Scientist: The target is a ribbon-helix-helix protein CopG domain-containing protein from Acinetobacter: MKLHNPNPNEPTNLQMLVAEVKKSASSSYHGGYIQVPFRVEFASYTRLEALVKHTGSSRNKIMNDLLRIGIETLVASLDDETIKTLFEIETSITADLYASGKMKSGDQSDD

The starting antibody Fv is: VH: QVQLVQSGAEVKKPGASVKVSCKASGYNFYRYLIHWVRQAPGQGLEWMGYIFPLSDTTKYNEKFKGKATMTSDTSASTAYMELSSLRSDDTAVYYCARSGTNSNLLDYWGQGTTVTVSS VL: DIVMTQSPSTLSASVGDRVTITCKASQSIGGFLAWYQQKPGKAPKLLISDADTLRSGVPSRFSGSGSGTEFTLTISSLQPDDFATYFCQQAFPLPVTFGQGTKLEIK

A model of the two together, with the target as the first chain:
């Protein structure tokens, strides 16, 4: 099964990250975020740290780039019934986060 | 290429109804939200609501509940917005626009449909 | 509803100028802010998402910054193609709301 590129005239998040790793582009994110504890598996950590050192980007930025790519890839492979269910859940979570005041503004560097 | 093409301009009398269409192409229509945004002459942008065609779920700006009805036809890759009980202050350009299901970022817009309400 | 207030309403500037447009939210919106460019008779075009993230194909002279309640759009060296009206938009919570717009006129 081939994944559909919904925005064929724009680089994908993967293409943007590849360009950054090749040092032919750069990007940043300073939007809103939620702080979530995360324990990285050892083998994944060494690969992550190599990317961080090579690009000079923050660990948090690289992790969010990879997460965004992973979620996009997963969602593109899901069936329509699962997408309907996820939409309902996502809508509810977003409403709850805003109502509780748990969303944080983007700010300076992270780690 | 993602494209949203809207129906043509409409001239209506007060009290009438109008149904604007928004035909999508170049992507999986049913997996994205379609928003409706209006712009009165010389004015800014006002969000009216969205529809998720996959589930027919709608969210309306409270200002337009009872005024606007949003529907879709997934087989035709087309979203619709019907405005009822038209008044002269409903005169505006009406845009459809696409977003992902969790973002409300309007990344592609239709060309707009001018609705003019005059006696 | 969150009120988005832009300033200035009209801005006159020359080619090559650095231009700054501000957008203020009536309450914190985190970084959930977008900027749009609209030329006369055309639909708006998304320039910047998440306060500071340029969309593909948008010239690098455009930049965004800010979080919480105050945001700016900056054009570092104004070009003739930049003559347009600019809108900010908060994306959460619903209802989505826009600033009233800033018309950028070239002297």

Colleague: Every structure and outcome here is a prediction, and none comes from measurement.

Scientist: Numbering each chain sequentially, with H: for heavy, L: for light and no prefix for the target, what do H:T101S in CDR-H3 and L:D52S in CDR-L2 do?

Colleague: Predicted affinity stays about level, so the start remains the working design. H:Ser101 meets Phe87 as threonine does, and L:Ser52 stays against His30 without aspartate's hydrogen bond, which suggests that bond contributes little.

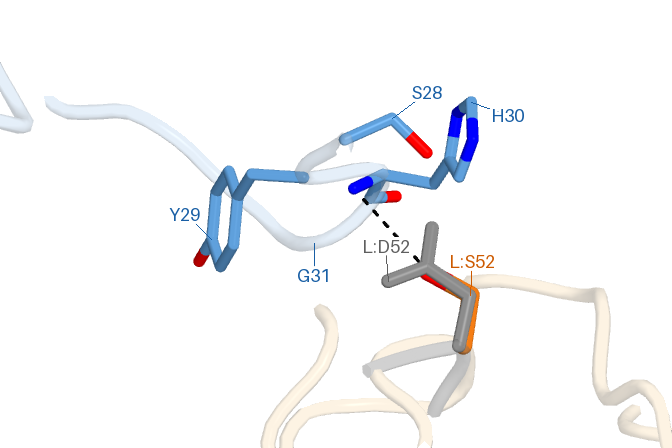
L:D52S, with the old side chain gray, the new one orange, and target residues Ser28, Tyr29, His30 and Gly31 blue. Only one of the repeated predictions is pictured each time, with dashes for its possible hydrogen bonds; the description keeps to bonds found in a majority of the models.

Scientist: What about H:Y30K in CDR-H1 with L:F92M in CDR-L3?

Colleague: The pair outperforms the start in silico and becomes the working design. H:Lys30 keeps tyrosine's contact with Asp80 and adds a salt bridge to it. L:Met92 trades Thr94 for Tyr98 and Met103, while the L:Ser56 backbone gains a hydrogen bond to Glu10. Charge pairing plausibly helps, but neither mutation can be credited alone.

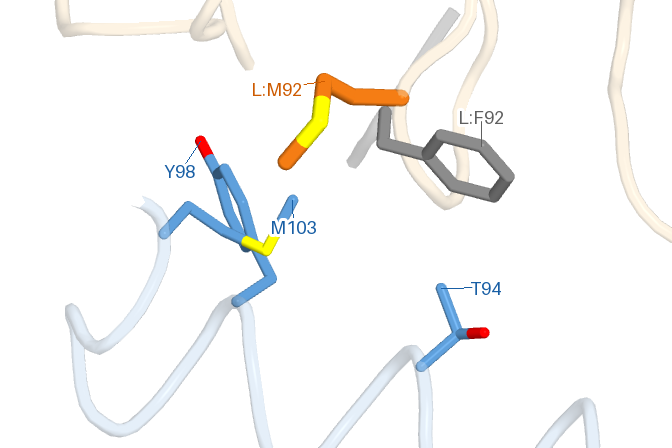
L:F92M beside Thr94, Tyr98 and Met103.

Scientist: And H:R31L, in CDR-H1?

Colleague: It is expected to be a far weaker binder, so arginine stays. H:Arg31 forms a salt bridge with Asp80, hydrogen-bonds to the Val75 and Leu78 backbones, and rests on Ile83. Leucine's side chain can make none of those polar interactions, a likely cause, though its placement is too uncertain to describe.

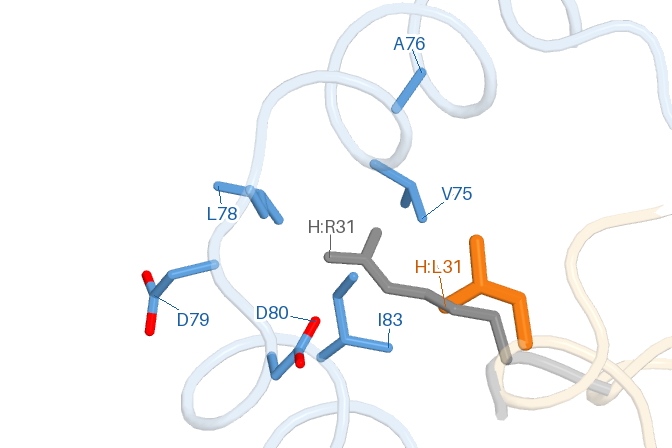
H:R31L with Val75, Leu78, Asp80 and Ile83.

Scientist: How does L:G30F in CDR-L1 fare?

Colleague: It is expected to enhance affinity and joins the working design. Glycine makes no lasting target contact, whereas the ring reaches Tyr98, Met103 and Lys104, probably burying otherwise unused nonpolar surface. Next door, L:Gly31 gains a backbone-to-backbone hydrogen bond with the target's Gly31.

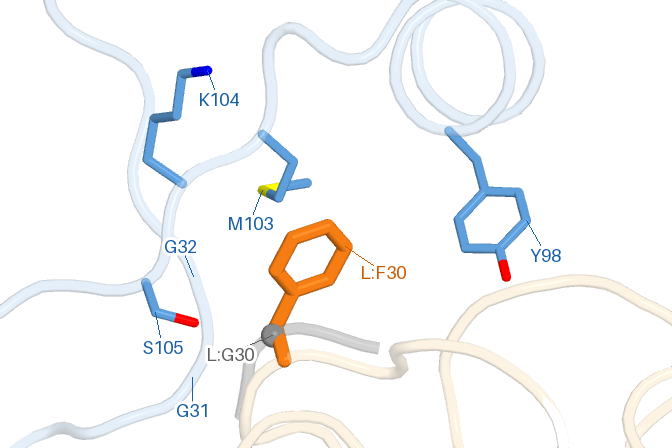
L:G30F with Tyr98, Met103 and Lys104.

Scientist: Suppose H:L54Y in CDR-H2 comes with H:R98E in CDR-H3.

Colleague: That design underperforms badly in silico and is dropped. H:Leu54 lies against Asp80, Ile83 and Lys84; tyrosine exchanges the hydrophobic Ile83 for Glu81. H:Arg98 hydrogen-bonds to Asn7 and the Pro6 backbone, while glutamate bonds to Asn5 instead. Light-chain contacts with Glu10, Tyr29 and Gly31 also suffer. Either mutation could be responsible.

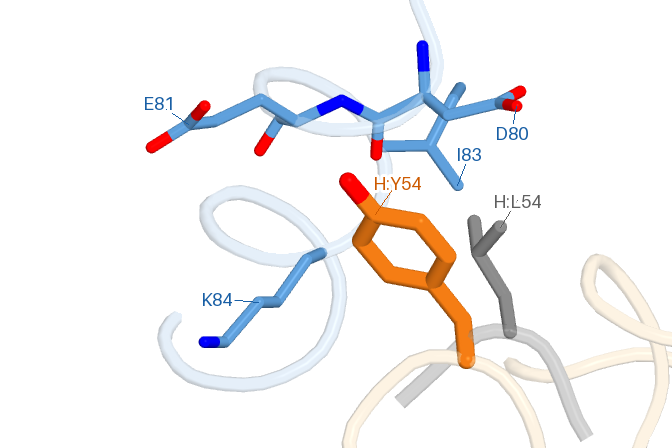
H:L54Y among Asp80, Glu81, Ile83 and Lys84.

Scientist: What does H:S55D do in CDR-H2?

Colleague: It is expected to reduce affinity, so serine stays. Both residues touch Lys84, but aspartate brings a negative charge close to Glu88, and repulsion may explain the decline. H:Thr57 also leaves Phe87 and CDR-L1 loses contacts with the target's Gly31, although L:Met92 gains Thr94.

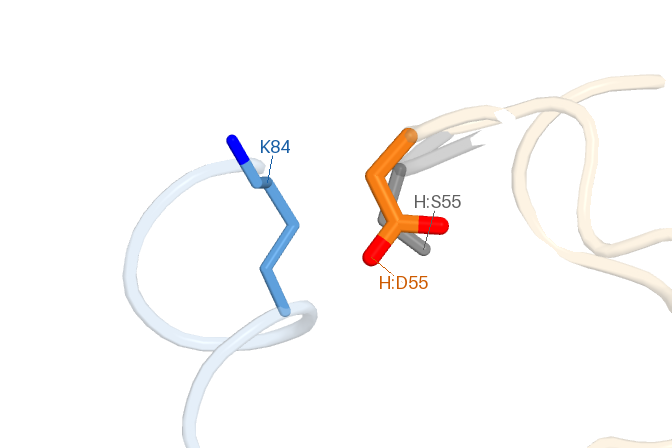
H:S55D next to Lys84.

Scientist: And L:M92F, returning that CDR-L3 position to its starting residue?

Colleague: This is expected to be a stronger binder and becomes the working design. Phenylalanine keeps methionine's contacts with Tyr98 and Met103 and adds Thr94 and Leu97, though H:Tyr50 eases off Phe87. The broad ring seems to cover this largely hydrophobic patch better. That hints that H:Y30K drives the earlier paired gain, but L:Phe30 now changes the surroundings.

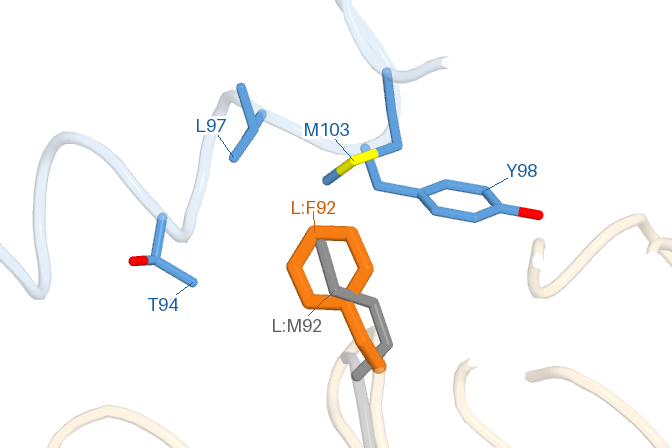
L:M92F with Thr94, Leu97, Tyr98 and Met103.

Scientist: What happens with H:F52V in CDR-H2 plus L:F32M in CDR-L1?

Colleague: Together they are expected to reduce affinity sharply, and neither is kept. H:Val52 still meets Phe87, with a smaller side chain. L:Met32 retains Met103 but loses the ring's contacts with the target's Gly31 and Gly32. Other contacts with Phe87, Pro6 and Tyr98 disappear too. Lost aromatic surface probably matters, at one site or both.

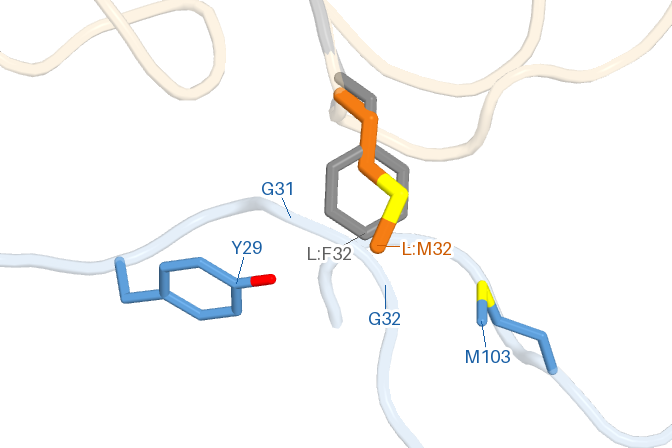
L:F32M near the target's Tyr29, Gly31, Gly32 and Met103.

Scientist: How about L:Q27M in CDR-L1?

Colleague: It roughly ties the working design in silico and is not adopted. Glutamine only grazes Tyr98, while methionine settles against it, but that closer contact brings no evident benefit.

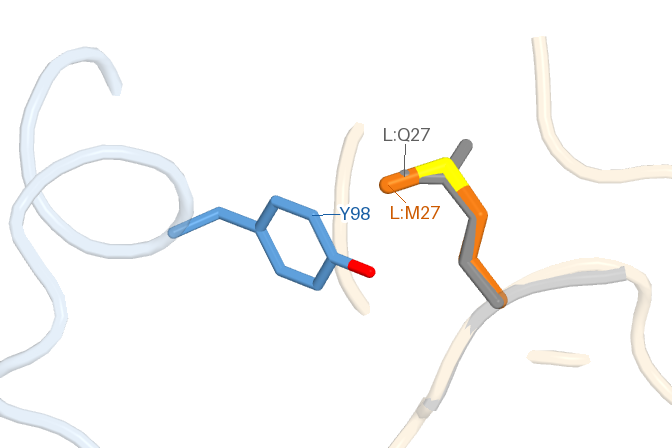
L:Q27M beside Tyr98.

Scientist: And L:F32Y in the same loop?

Colleague: Expected affinity hardly moves, so phenylalanine stays. Tyrosine still touches the target's Gly31 and Met103, and hydrogen-bonds to Tyr29 and the Gly32 backbone. Nearby, L:Phe30 gains both glycines and L:Gly31 shifts its backbone bond to His30, while packing on His30 and Leu97 is lost. Gains and losses may cancel.

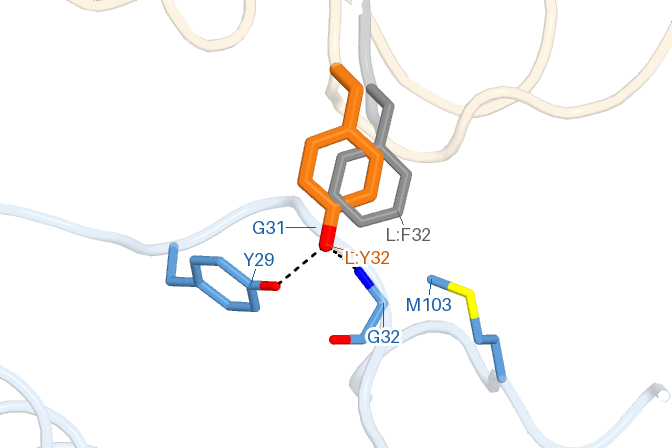
L:F32Y with the target's Tyr29, Gly31, Gly32 and Met103.

Scientist: What does H:L54R do in CDR-H2?

Colleague: A much weaker binder is expected, and leucine stays. Arginine cannot be placed reliably, so its contacts are unknown. It may fit poorly where leucine nestles among Asp80, Ile83 and Lys84, or be repelled by that lysine.

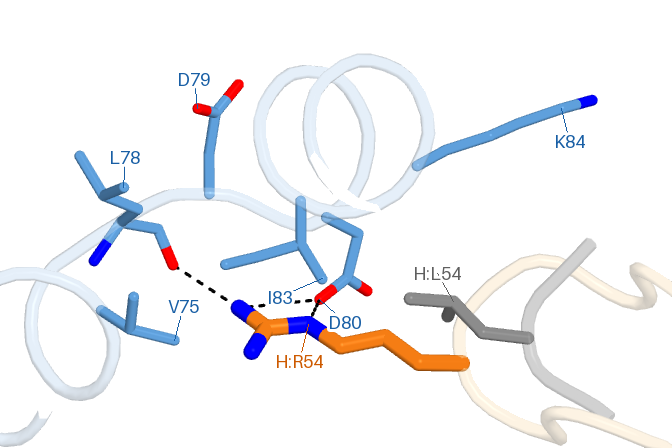
H:L54R with Asp80, Ile83 and Lys84.

Scientist: And H:Y50F, also in CDR-H2?

Colleague: The two designs perform alike in silico, so tyrosine remains. It only brushes Phe87 and Thr91, and phenylalanine just brushes Phe87, so the hydroxyl appears dispensable.

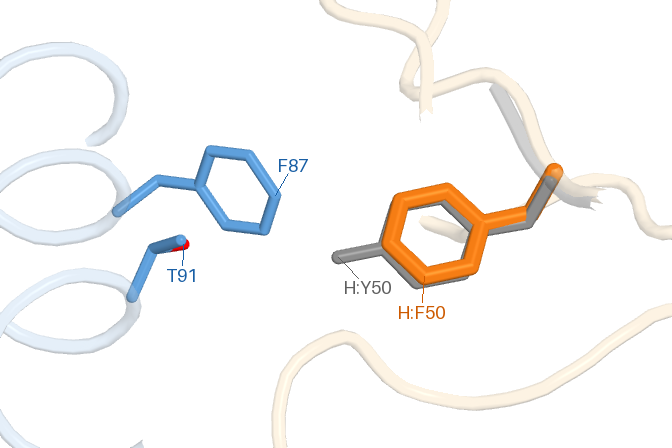
H:Y50F near Phe87 and Thr91.

Scientist: What if H:Y32W in CDR-H1 accompanies H:L54H?

Colleague: The combination underperforms by a wide margin in silico and is set aside. H:Trp32 sits on Pro6 as tyrosine does. H:His54 hydrogen-bonds to Glu81 and the Asp80 backbone but loses Ile83, and H:Lys30 no longer lies against Asp80. New polar bonds may not repay lost hydrophobic contact, although tryptophan's bulk could also contribute.

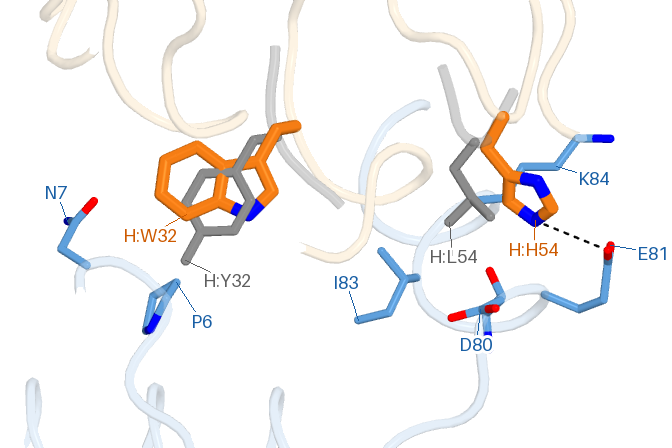
H:L54H and H:Y32W with Pro6, Asn7, Asp80, Glu81, Ile83 and Lys84.

Scientist: How does H:R31W fare alongside L:P93N in CDR-L3?

Colleague: They are expected to reduce affinity greatly, so both are rejected. Neither new residue has a dependable modelled position. Tryptophan lacks arginine's charge for Asp80, and asparagine removes the proline ring that rests on Tyr98. The result echoes H:R31L, but the share due to L:P93N is unknown.

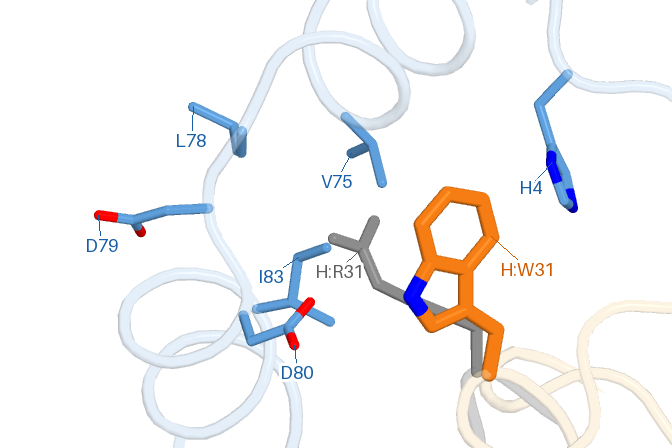
H:R31W with His4, Val75, Leu78, Asp80 and Ile83.

Scientist: What about L:S28Q in CDR-L1?

Colleague: It is expected to bind about equally well, and serine stays. Both residues hydrogen-bond to Tyr98 through the binder's backbone, which probably makes the side chain unimportant. L:Ile2 loses its Tyr98 contact at no apparent cost.

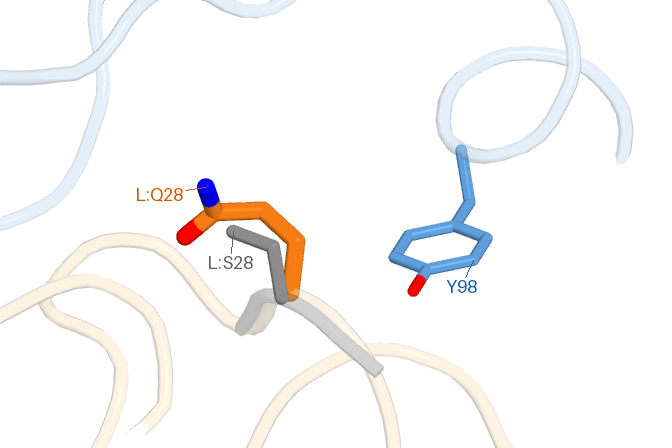
L:S28Q beside Tyr98.

Scientist: And H:L54A?

Colleague: Alanine underperforms leucine in silico and is not kept. It loses Asp80 and Ile83 and scarcely reaches Lys84. H:Lys30 also stops resting on Asp80, though H:Tyr50 closes on Phe87. A methyl group seems too small to fill leucine's place.

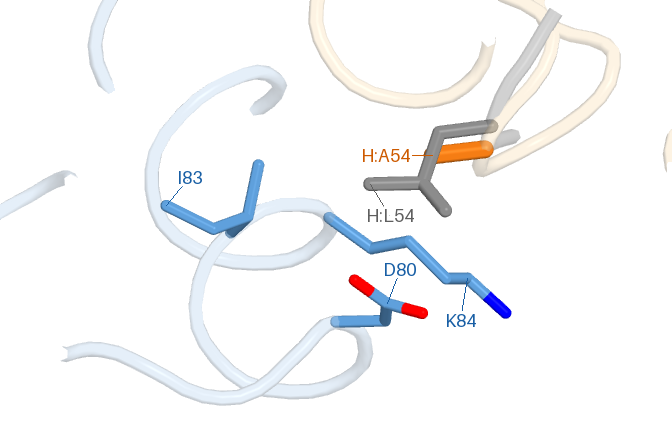
H:L54A among Asp80, Ile83 and Lys84.

Scientist: What do H:L54I and its neighbour H:S55K do together?

Colleague: They are expected to give a far weaker binder, leaving the working design unchanged. The contacts don't explain so large a drop: H:Ile54 keeps leucine's partners and H:Lys55 touches Lys84 as serine does, while L:Phe92 loses Leu97 and CDR-H2 gains some packing. Repulsion between the lysines or isoleucine's different branching are possible causes.

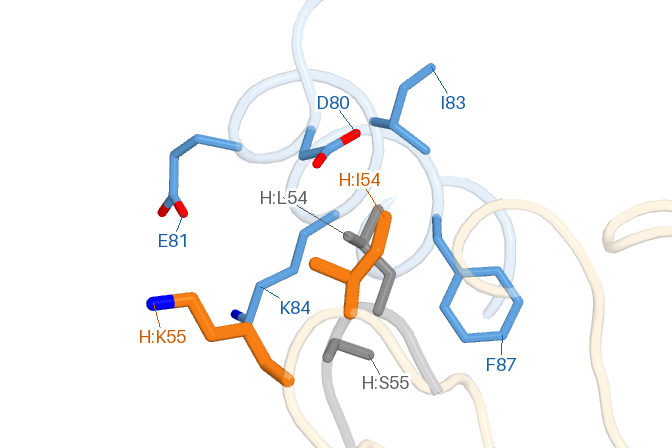
H:L54I and H:S55K with Asp80, Glu81, Ile83, Lys84 and Phe87.

Scientist: How about L:F32V in CDR-L1?

Colleague: Reduced affinity is expected, so phenylalanine is retained. Valine gives up the target's Gly31, Gly32 and Met103 and merely skims Tyr98. L:Ile2 and L:Ser28 lose Tyr98 and H:Arg31 loses its Val75 bond, though H:Tyr50 moves onto Phe87. Since tyrosine is tolerated here, a flat ring probably suits the exposed backbone of this glycine loop.

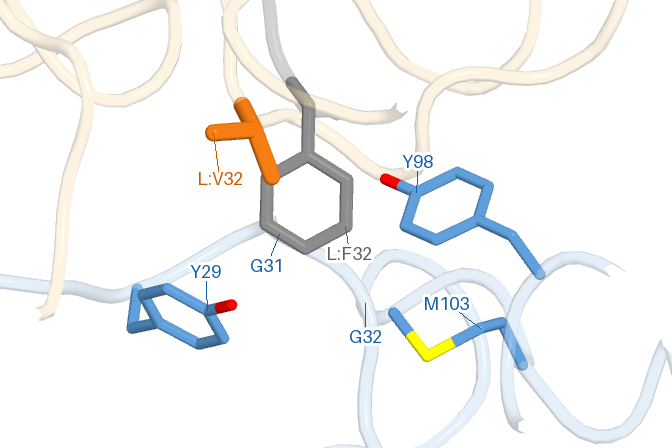
L:F32V with the target's Tyr29, Gly31, Gly32, Tyr98 and Met103.

Scientist: Which design comes out best overall?

Colleague: The one carrying H:Y30K and L:G30F, with L:Phe92 restored. It far outperforms the start in silico, and its interface is predicted with confidence: VH: QVQLVQSGAEVKKPGASVKVSCKASGYNFKRYLIHWVRQAPGQGLEWMGYIFPLSDTTKYNEKFKGKATMTSDTSASTAYMELSSLRSDDTAVYYCARSGTNSNLLDYWGQGTTVTVSS VL: DIVMTQSPSTLSASVGDRVTITCKASQSIFGFLAWYQQKPGKAPKLLISDADTLRSGVPSRFSGSGSGTEFTLTISSLQPDDFATYFCQQAFPLPVTFGQGTKLEIK

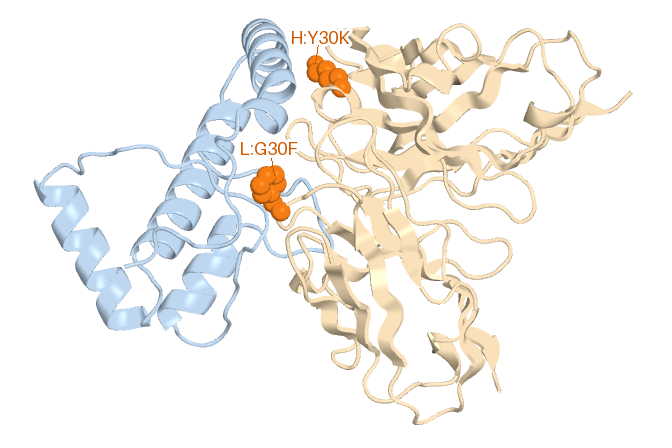
The whole final complex, with the target pale blue, the binder pale orange and side chains that differ from the start as orange spheres.

Scientist: So what does this target want from a binder?

Colleague: Around Asp80, the predictions favor positive charge: above all H:Arg31, which also bonds to the target's backbone, and probably H:Lys30. They favor H:Leu54 as a medium-sized hydrophobic partner for Ile83, since every design replacing it fares worse, with small, neutral H:Ser55 beside it. On the light chain, they favor aromatic rings at L:30, L:32 and L:92, covering Tyr98, Met103 and the neighbouring glycine loop. H:Phe52 on Phe87, H:Arg98 at Pro6 and Asn7, and L:Pro93 on Tyr98 look worth keeping, though that evidence comes only from paired mutations.

The predictions argue against removing H:Arg31, shrinking or charging H:Leu54, putting an acid near Glu88, or taking the ring from L:32. L:Gln27, L:Ser28 and H:Tyr50 tolerate the substitutions tried, and an extra contact or hydrogen bond does not by itself raise predicted affinity.